The target is the bacterial YwpF-like protein.

Target sequence: MKTFKIVSLSIVKSGERKKIPFIDGLIINKEDGRGTWLIEAYMDSGQAPFFAEAEKNQQELETEVVITYENNDPAPLTTHVRGIKEFGGTVSVLLEGTMRSRRIALAEKVLRDLVQKGYEGEALIEEFKARLNGKSRSTS

Starting minibinder sequence: QSLREELEDVLREAGYEEYEISADASGFFPGPPPEEDMRDYREMRKRIGKDKYPPLVTKSDLQ

The predicted pose of the binder on its target:
């Protein structure tokens, strides 16, 4: 599993972006072979009704997180509320879902295709690099 | 350097972020599965003062 600090959390609902203030939070790659990510955010209890309603309705949430650095592009996810823990004045919310990055999907498809074609070692590295730069080797 | 590390460097040179390179844990890189690491999660829980309560994310979530 790999864990990263989140800088911002937003939910997109009906085309409107709602930024969710939080005190602390992490995004976690489950590394489960299914592309599952977890987001836990610790926030003011005033946010609890929104997430409790989403949990009750099994609502799919269009989610955006800025990961590690403030100037990173938002990472888009499709999540659902998996759990809420109330501490009185604060809550922790656990979201579970998949990341919808075209760039990650491209890298996965390219690498999977090359491995399936039998590329190994330095040949795999060279061809992967060429494919990500938009240039394929002519002899493949 | 391992084959995995060289493939990760290709992604870094192409401008991928570390969290994107981490997406390899879904199994598209050849190599052994990554080791479990709950340290950053435990540190956050301690930082917010909630480490005495049952966590929402457990080891069973990560297996």
């Amino acid at each position: 599993m790999k864990t990263f600090k989140i800088v911002s959390l937003s939910i997109v609902k009906s085309g409107e972006r709602k930024k969710i203030p939080f005190i602390d939070g992490l995004i976690i790659n489950k590394e489960d072979g299914r592309g599952t990510w977890l987001i836990e955010a610790y926030m003011d209890s005033g946010q609890a009704p929104f997430f409790a309603e989403a949990e009750k309705n099994q609502q799919e949430l269009e989610t955006e997180v800025v990961i590690t650095y403030e100037n990173n592009d938002p990472a888009p996810l499709t999540t659902h509320v998996r759990g809420i823990k109330e501490f009185g004045g604060t809550v922790s919310v656990l979201l579970e879902g998949t990341m919808r990055s075209r760039r990650i999907a491209l890298a996965e498809k390219v690498l999977r295709d090359l491995v399936q074609k039998g590329y190994e070692g330095e040949a795999l590295i060279e061809e992967f690099k060429a494919r990500l730069n938009g240039k394929s080797r002519s002899t493949s | 350097q391992s084959l995995r590390e060289e493939l990760e460097d290709v992604l870094r040179e192409a401008g991928y972020e570390e969290y994107e390179i981490s997406a390899d844990a879904s199994g598209f890189f050849p190599g052994p599965p990554p080791e479990e690491d709950m340290r950053d999660y435990r540190e956050m829980r301690k930082r917010i003062g909630k480490d005495k309560y049952p966590p929402l994310v457990t080891k069973s979530d990560l297996q």

All structures and outcomes described here are computed predictions, and none has been checked by experiment.

## Candidate 1: Ala25Ser

Ala25Ser is predicted to diminish binding. Ala25, in the binder's second helix, rests against target Glu31, and with serine the complex can no longer be modelled reliably. The hydroxyl may be awkward to bury, or serine may weaken the helix. The starting design remains the best so far.

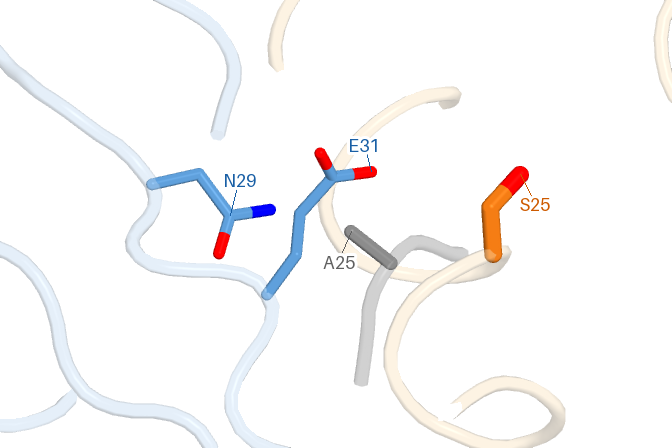
Ala25Ser beside target Asn29 and Glu31, with the old side chain gray, the new one orange and target residues blue. These views use one predicted model apiece and draw its polar contacts as dashes; the description keeps to bonds found in a majority of the models.

## Candidate 2: Glu35Arg

Glu35Arg, in the third helix, gives a poorer predicted binder and is dropped. The glutamate's backbone hydrogen-bonds to that of target Met1, whereas arginine has no lasting partner. Nearby contacts rearrange, with binder Tyr41 replacing binder Met38 against target Met1, so the charge reversal may shift how this helix sits.

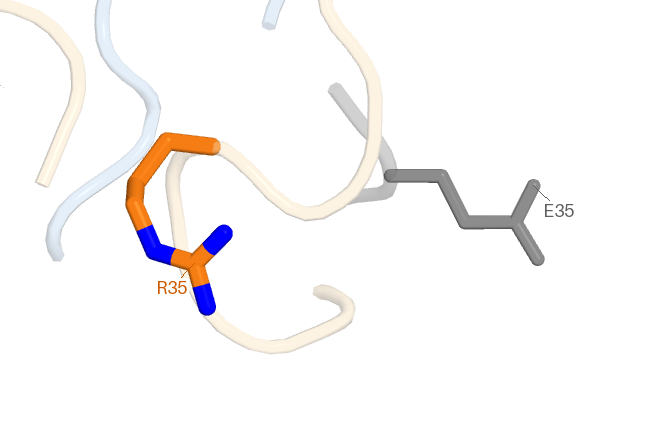
Glu35Arg with the old binder laid onto the new pose, where no target residue is near enough to draw.

## Candidate 3: Tyr16Glu

Tyr16Glu is predicted to diminish binding sharply. From the loop after the first helix, the tyrosine lies against target Arg103 and Ala107 and hydrogen-bonds to the Arg103 backbone. Glutamate leaves the binder's placement uncertain, plausibly because a smaller, charged side chain cannot replace the ring's packing. Tyrosine stays.

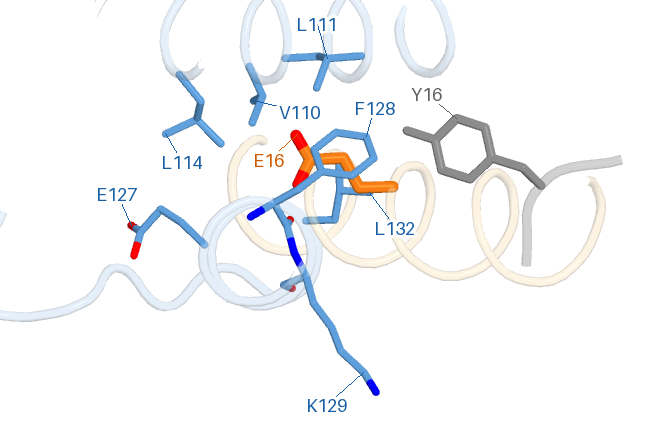
Tyr16Glu laid onto the earlier design's pose, among target residues including Leu111, Leu114, Phe128 and Leu132.

## Candidate 4: Asp40Arg

With Asp40Arg, the design is a poorer predicted binder. The aspartate in the third helix sits against target Thr3, while arginine only grazes target Met1, and binder Met38 loses its own contact with Met1. The long, positive side chain seems to fit poorly beside the target's N-terminus, and it is not kept.

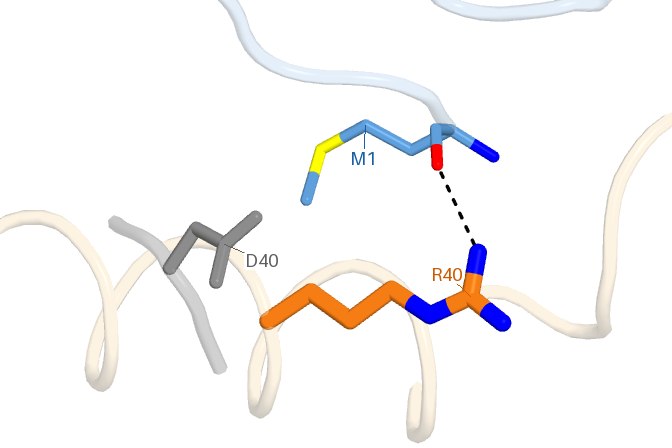
Asp40Arg near target Met1, with the old binder laid onto the new pose.

## Candidate 5: Asp24Ile

Asp24Ile is predicted to boost binding. In the binder's second helix, aspartate makes no consistent contact, but isoleucine settles onto target Ile104 and Ala107. Covering this nonpolar patch with a hydrocarbon side chain probably explains the gain. Binder Ser26 and Asp37 also acquire hydrogen bonds, although binder Tyr16 loses its bond to target Arg103. This becomes the best design so far.

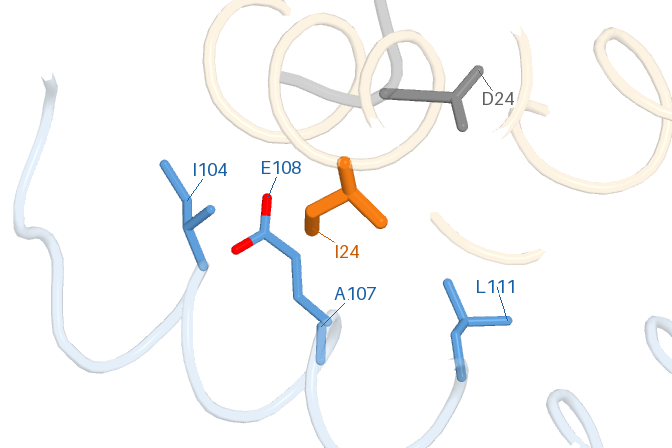
Asp24Ile with target Ile104, Ala107, Glu108 and Leu111.

## Candidate 6: Ala23Ile

Adding Ala23Ile next door makes a poorer predicted binder than the best design so far. Alanine touches target Ile104, and isoleucine also reaches target Trp37 and Met99. More contact need not mean a better fit: the bulkier side chain may crowd a space where the helix approaches closely. Alanine is retained.

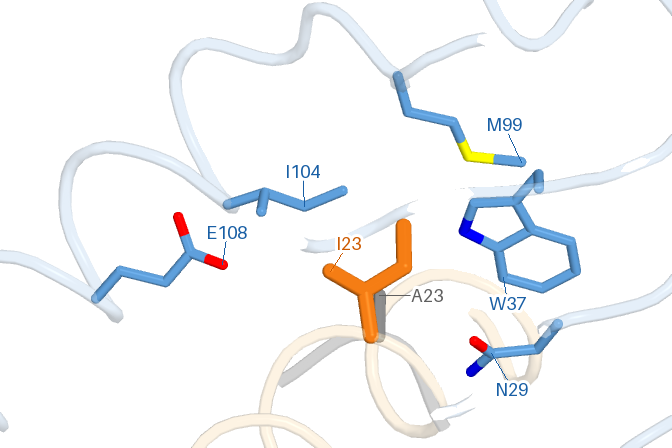
Ala23Ile with target Asn29, Trp37, Met99, Ile104 and Glu108.

## Candidate 7: Lys50Met

Lys50Met yields a better predicted binder. In the best design so far, this lysine in the loop after the third helix has no stable contact. Methionine lies across target Asp24, Gly25, Leu26 and Glu40. Although acidic neighbours might seem to suit lysine, the result suggests that a flexible, uncharged side chain lying along these strands is worth more. Lys50Met is carried forward with Asp24Ile.

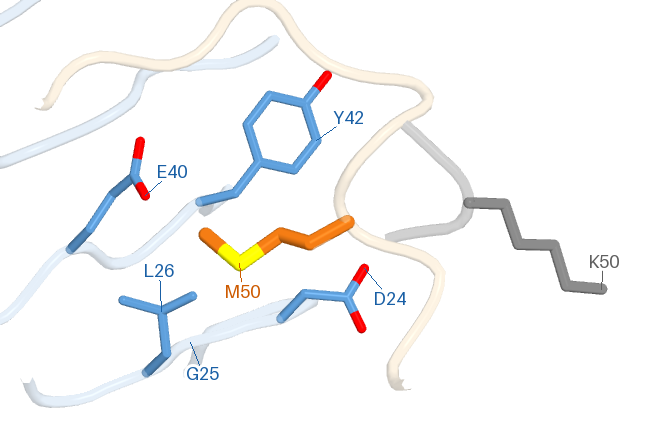
Lys50Met with target Asp24, Gly25, Leu26, Glu40 and Tyr42, the old binder laid onto the new pose.

## Candidate 8: Asp37Lys

Asp37Lys is predicted to boost binding greatly. The aspartate, in the third helix, touches target Met1 and hydrogen-bonds to its backbone. Lysine instead leans on target Lys30 and bonds to the backbone of Lys30 and Glu31. Its long reach and amino group probably suit the carbonyl oxygens of this loop. Binder Ser22 and Pro32 gain contacts nearby, and the substitution joins the best design so far.

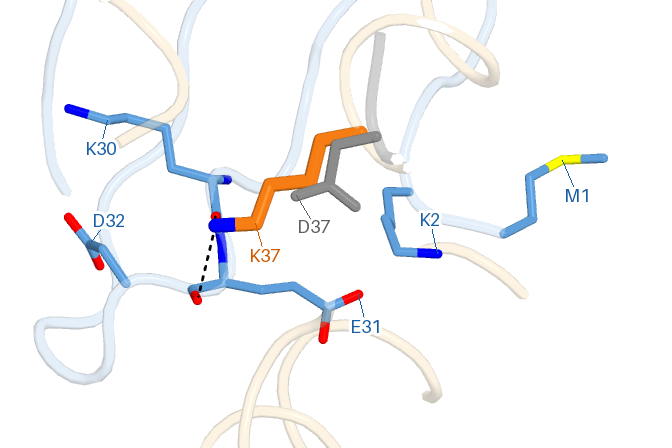
Asp37Lys with target Met1, Lys2, Lys30, Glu31 and Asp32.

## Candidate 9: Tyr41Ile

A poorer predicted binder results from Tyr41Ile. From the third helix, tyrosine spans target Leu26, Ile28 and Glu40 and hydrogen-bonds to Glu40. Isoleucine keeps only the Ile28 contact. Hydrophobicity alone appears insufficient where a ring and a polar tip can both be used, so tyrosine stays.

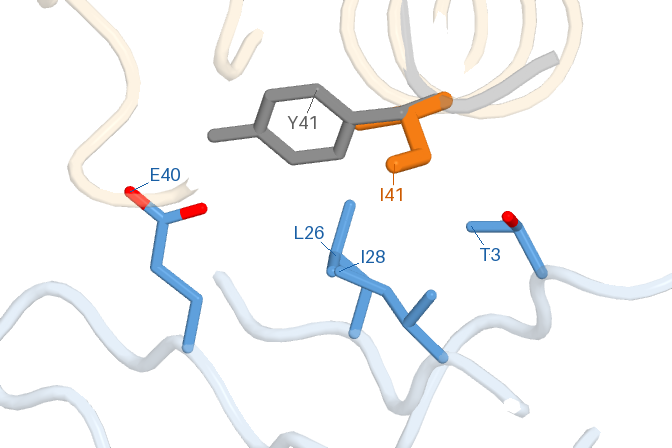
Tyr41Ile with target Thr3, Leu26, Ile28 and Glu40.

## Candidate 10: Glu6Lys

Glu6Lys leaves predicted binding about the same and is not adopted. In the first helix, glutamate sits near the like charge of target Glu122, and lysine turns that pairing into a salt bridge. The contacts do not explain the lack of benefit, though water may screen these charges.

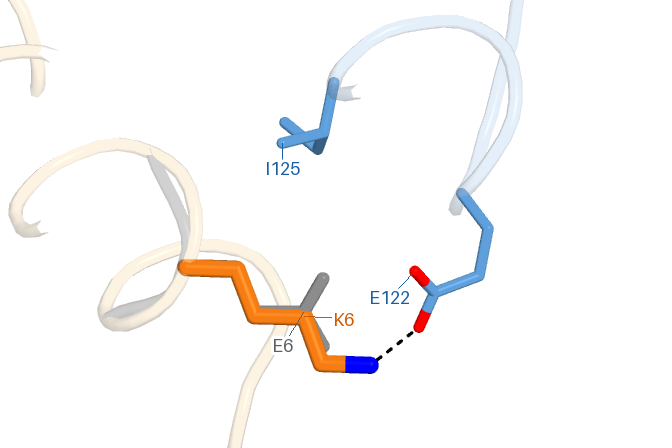
Glu6Lys with target Glu122 and Ile125.

## Candidate 11: Ala23Val

Ala23Val is predicted to diminish binding. Valine retains alanine's contact with target Ile104 and adds target Trp37. Like isoleucine, it is larger than alanine and branches close to the backbone, so crowding or a less stable helix could account for both results. Alanine again stays.

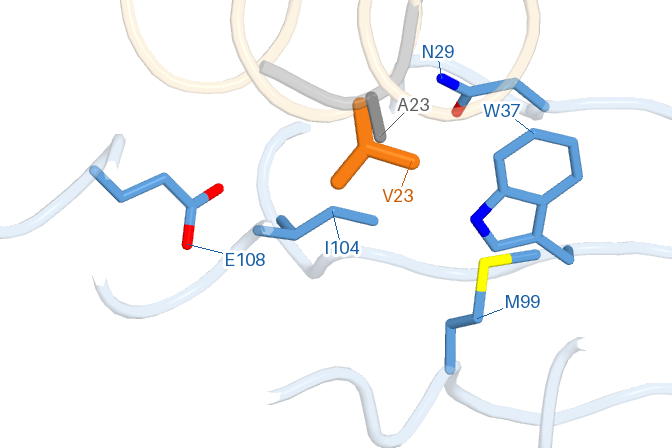
Ala23Val with target Asn29, Trp37, Met99, Ile104 and Glu108.

## Candidate 12: Leu56Ile

Predicted binding is essentially unchanged by Leu56Ile, in the binder's C-terminal loop. Both residues hydrogen-bond through their backbone to target Glu40 and touch target Lys85, Ser92 and Leu94. Isoleucine trades target Val93 for Ile84, apparently an even exchange, and leucine is kept.

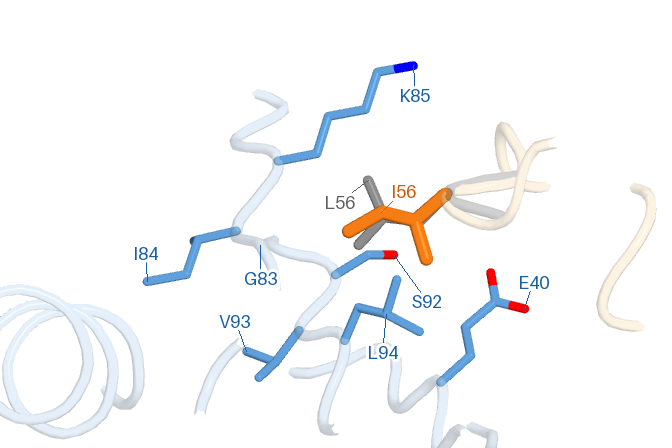
Leu56Ile among target residues including Glu40, Ile84, Lys85, Ser92, Val93 and Leu94.

## Candidate 13: Tyr19Phe

Tyr19Phe makes neither a better nor a poorer predicted binder. Either ring, projecting from the second helix, nestles among target Phe4, Ile67, Ala75 and Met99. This nonpolar site seems to use the ring and gain little from the hydroxyl. The design keeps tyrosine.

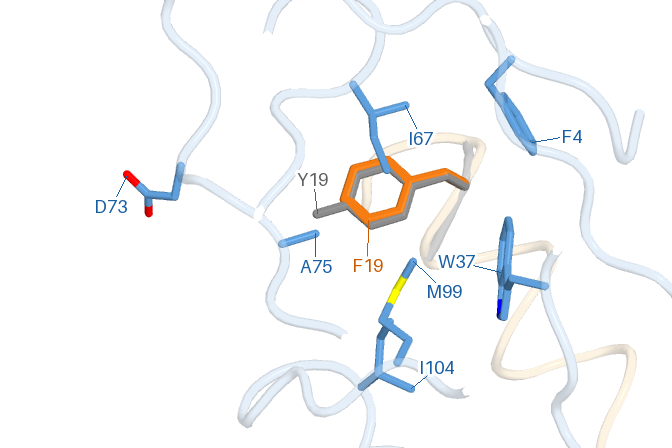
Tyr19Phe among target residues including Phe4, Ile67, Ala75 and Met99.

## Candidate 14: Asp61Leu

Asp61Leu has little effect on predicted binding and is set aside. Near the binder's C-terminus, leucine gives up aspartate's salt bridge to target Arg82 but preserves the hydrogen bond from its backbone to target Lys30. The salt bridge therefore looks dispensable.

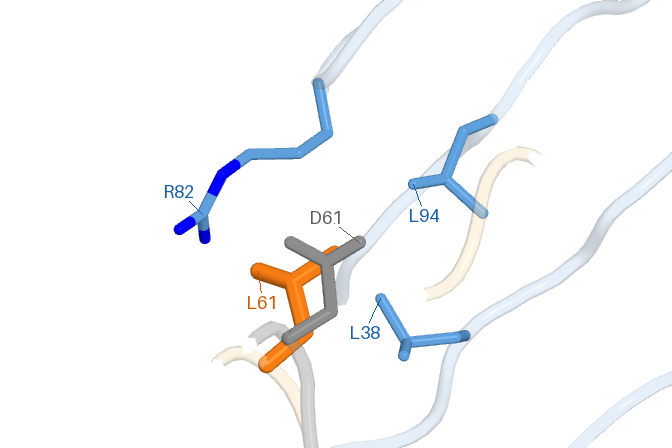
Asp61Leu with target Leu38, Arg82 and Leu94.

## Candidate 15: Glu18Trp

Glu18Trp produces a far poorer predicted binder. The glutamate, in the second helix, only brushes target Phe4. Tryptophan presses onto target Phe4 and Ile67, while binder Tyr19 loses those very contacts. The large ring probably displaces a neighbour that fits the site better, and the substitution is discarded.

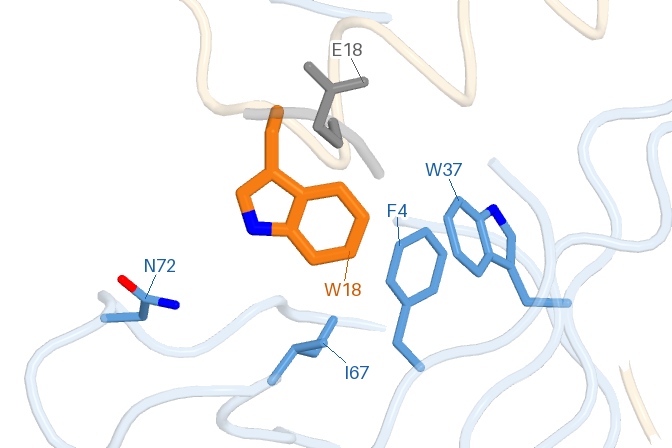
Glu18Trp with target Phe4, Trp37, Ile67 and Asn72.

## Candidate 16: Arg4His

With Arg4His, predicted binding holds roughly level. Arginine in the first helix forms a salt bridge with target Glu31, whereas histidine makes no persistent contact. This charge pair also seems to contribute little. Arginine remains in place.

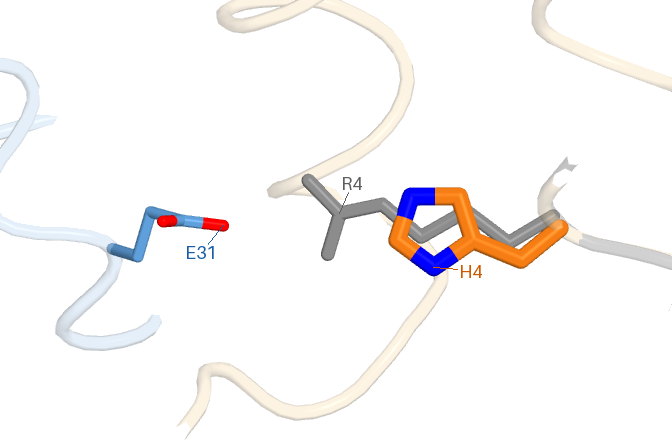
Arg4His with target Glu31.

## Candidate 17: Leu56Ser

Leu56Ser is a comparable predicted binder and is not carried forward. Serine loses leucine's packing against target Lys85, Val93 and Leu94, but keeps the backbone bond to target Glu40 and adds hydrogen bonds to Glu40 and Ser92. These may offset the loss, or the backbone bond common to leucine, isoleucine and serine may be what matters here.

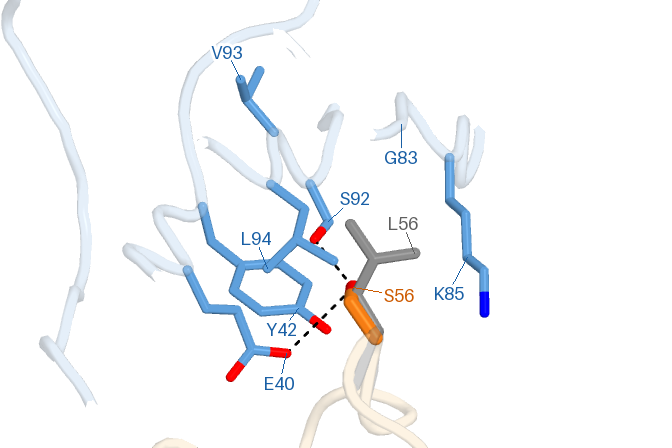
Leu56Ser among target residues including Glu40, Lys85, Ser92 and Leu94.

## The best design and what the target favors

The best design overall is Asp24Ile + Asp37Lys + Lys50Met, a far better predicted binder than the start, with a confidently modelled interface.

Final sequence: QSLREELEDVLREAGYEEYEISAIASGFFPGPPPEEKMRDYREMRKRIGMDKYPPLVTKSDLQ

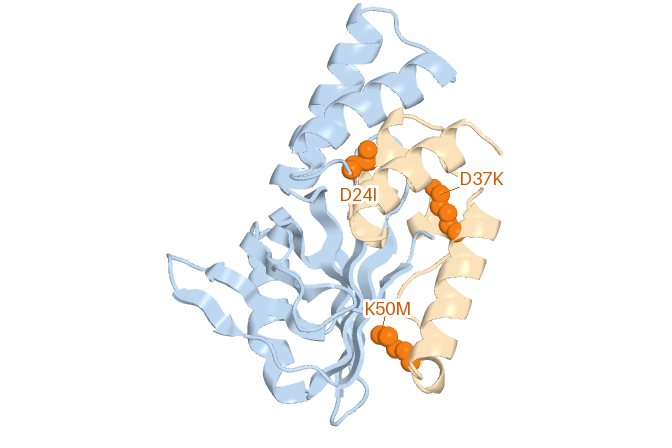
The whole final complex, with the target pale blue, the binder pale orange and the side chains of Asp24Ile + Asp37Lys + Lys50Met as orange spheres.

The predictions favor nonpolar side chains at binder position 24, against target Ile104 and Ala107, and at position 50, along target Asp24 to Leu26. At position 37 they strongly favor lysine, which reaches the backbone of target Lys30 and Glu31. Aromatic residues appear to carry much of the remaining interface: binder Tyr16 by target Arg103, binder Tyr41 across target Leu26, Ile28 and Glu40, and either tyrosine or phenylalanine at position 19, in the site around target Phe4.

Alanine is preferred to the alternatives tried at binder positions 23 and 25. The predictions argue against branched bulk at 23, a large ring at 18, glutamate at 16 and arginine at 35 or 40. Position 56 accepts polar or nonpolar side chains, and making or breaking salt bridges at 4, 6 and 61 changes little. On this target, predicted binding benefits most from side chains that cover available surface or reach backbone partners without crowding their neighbours.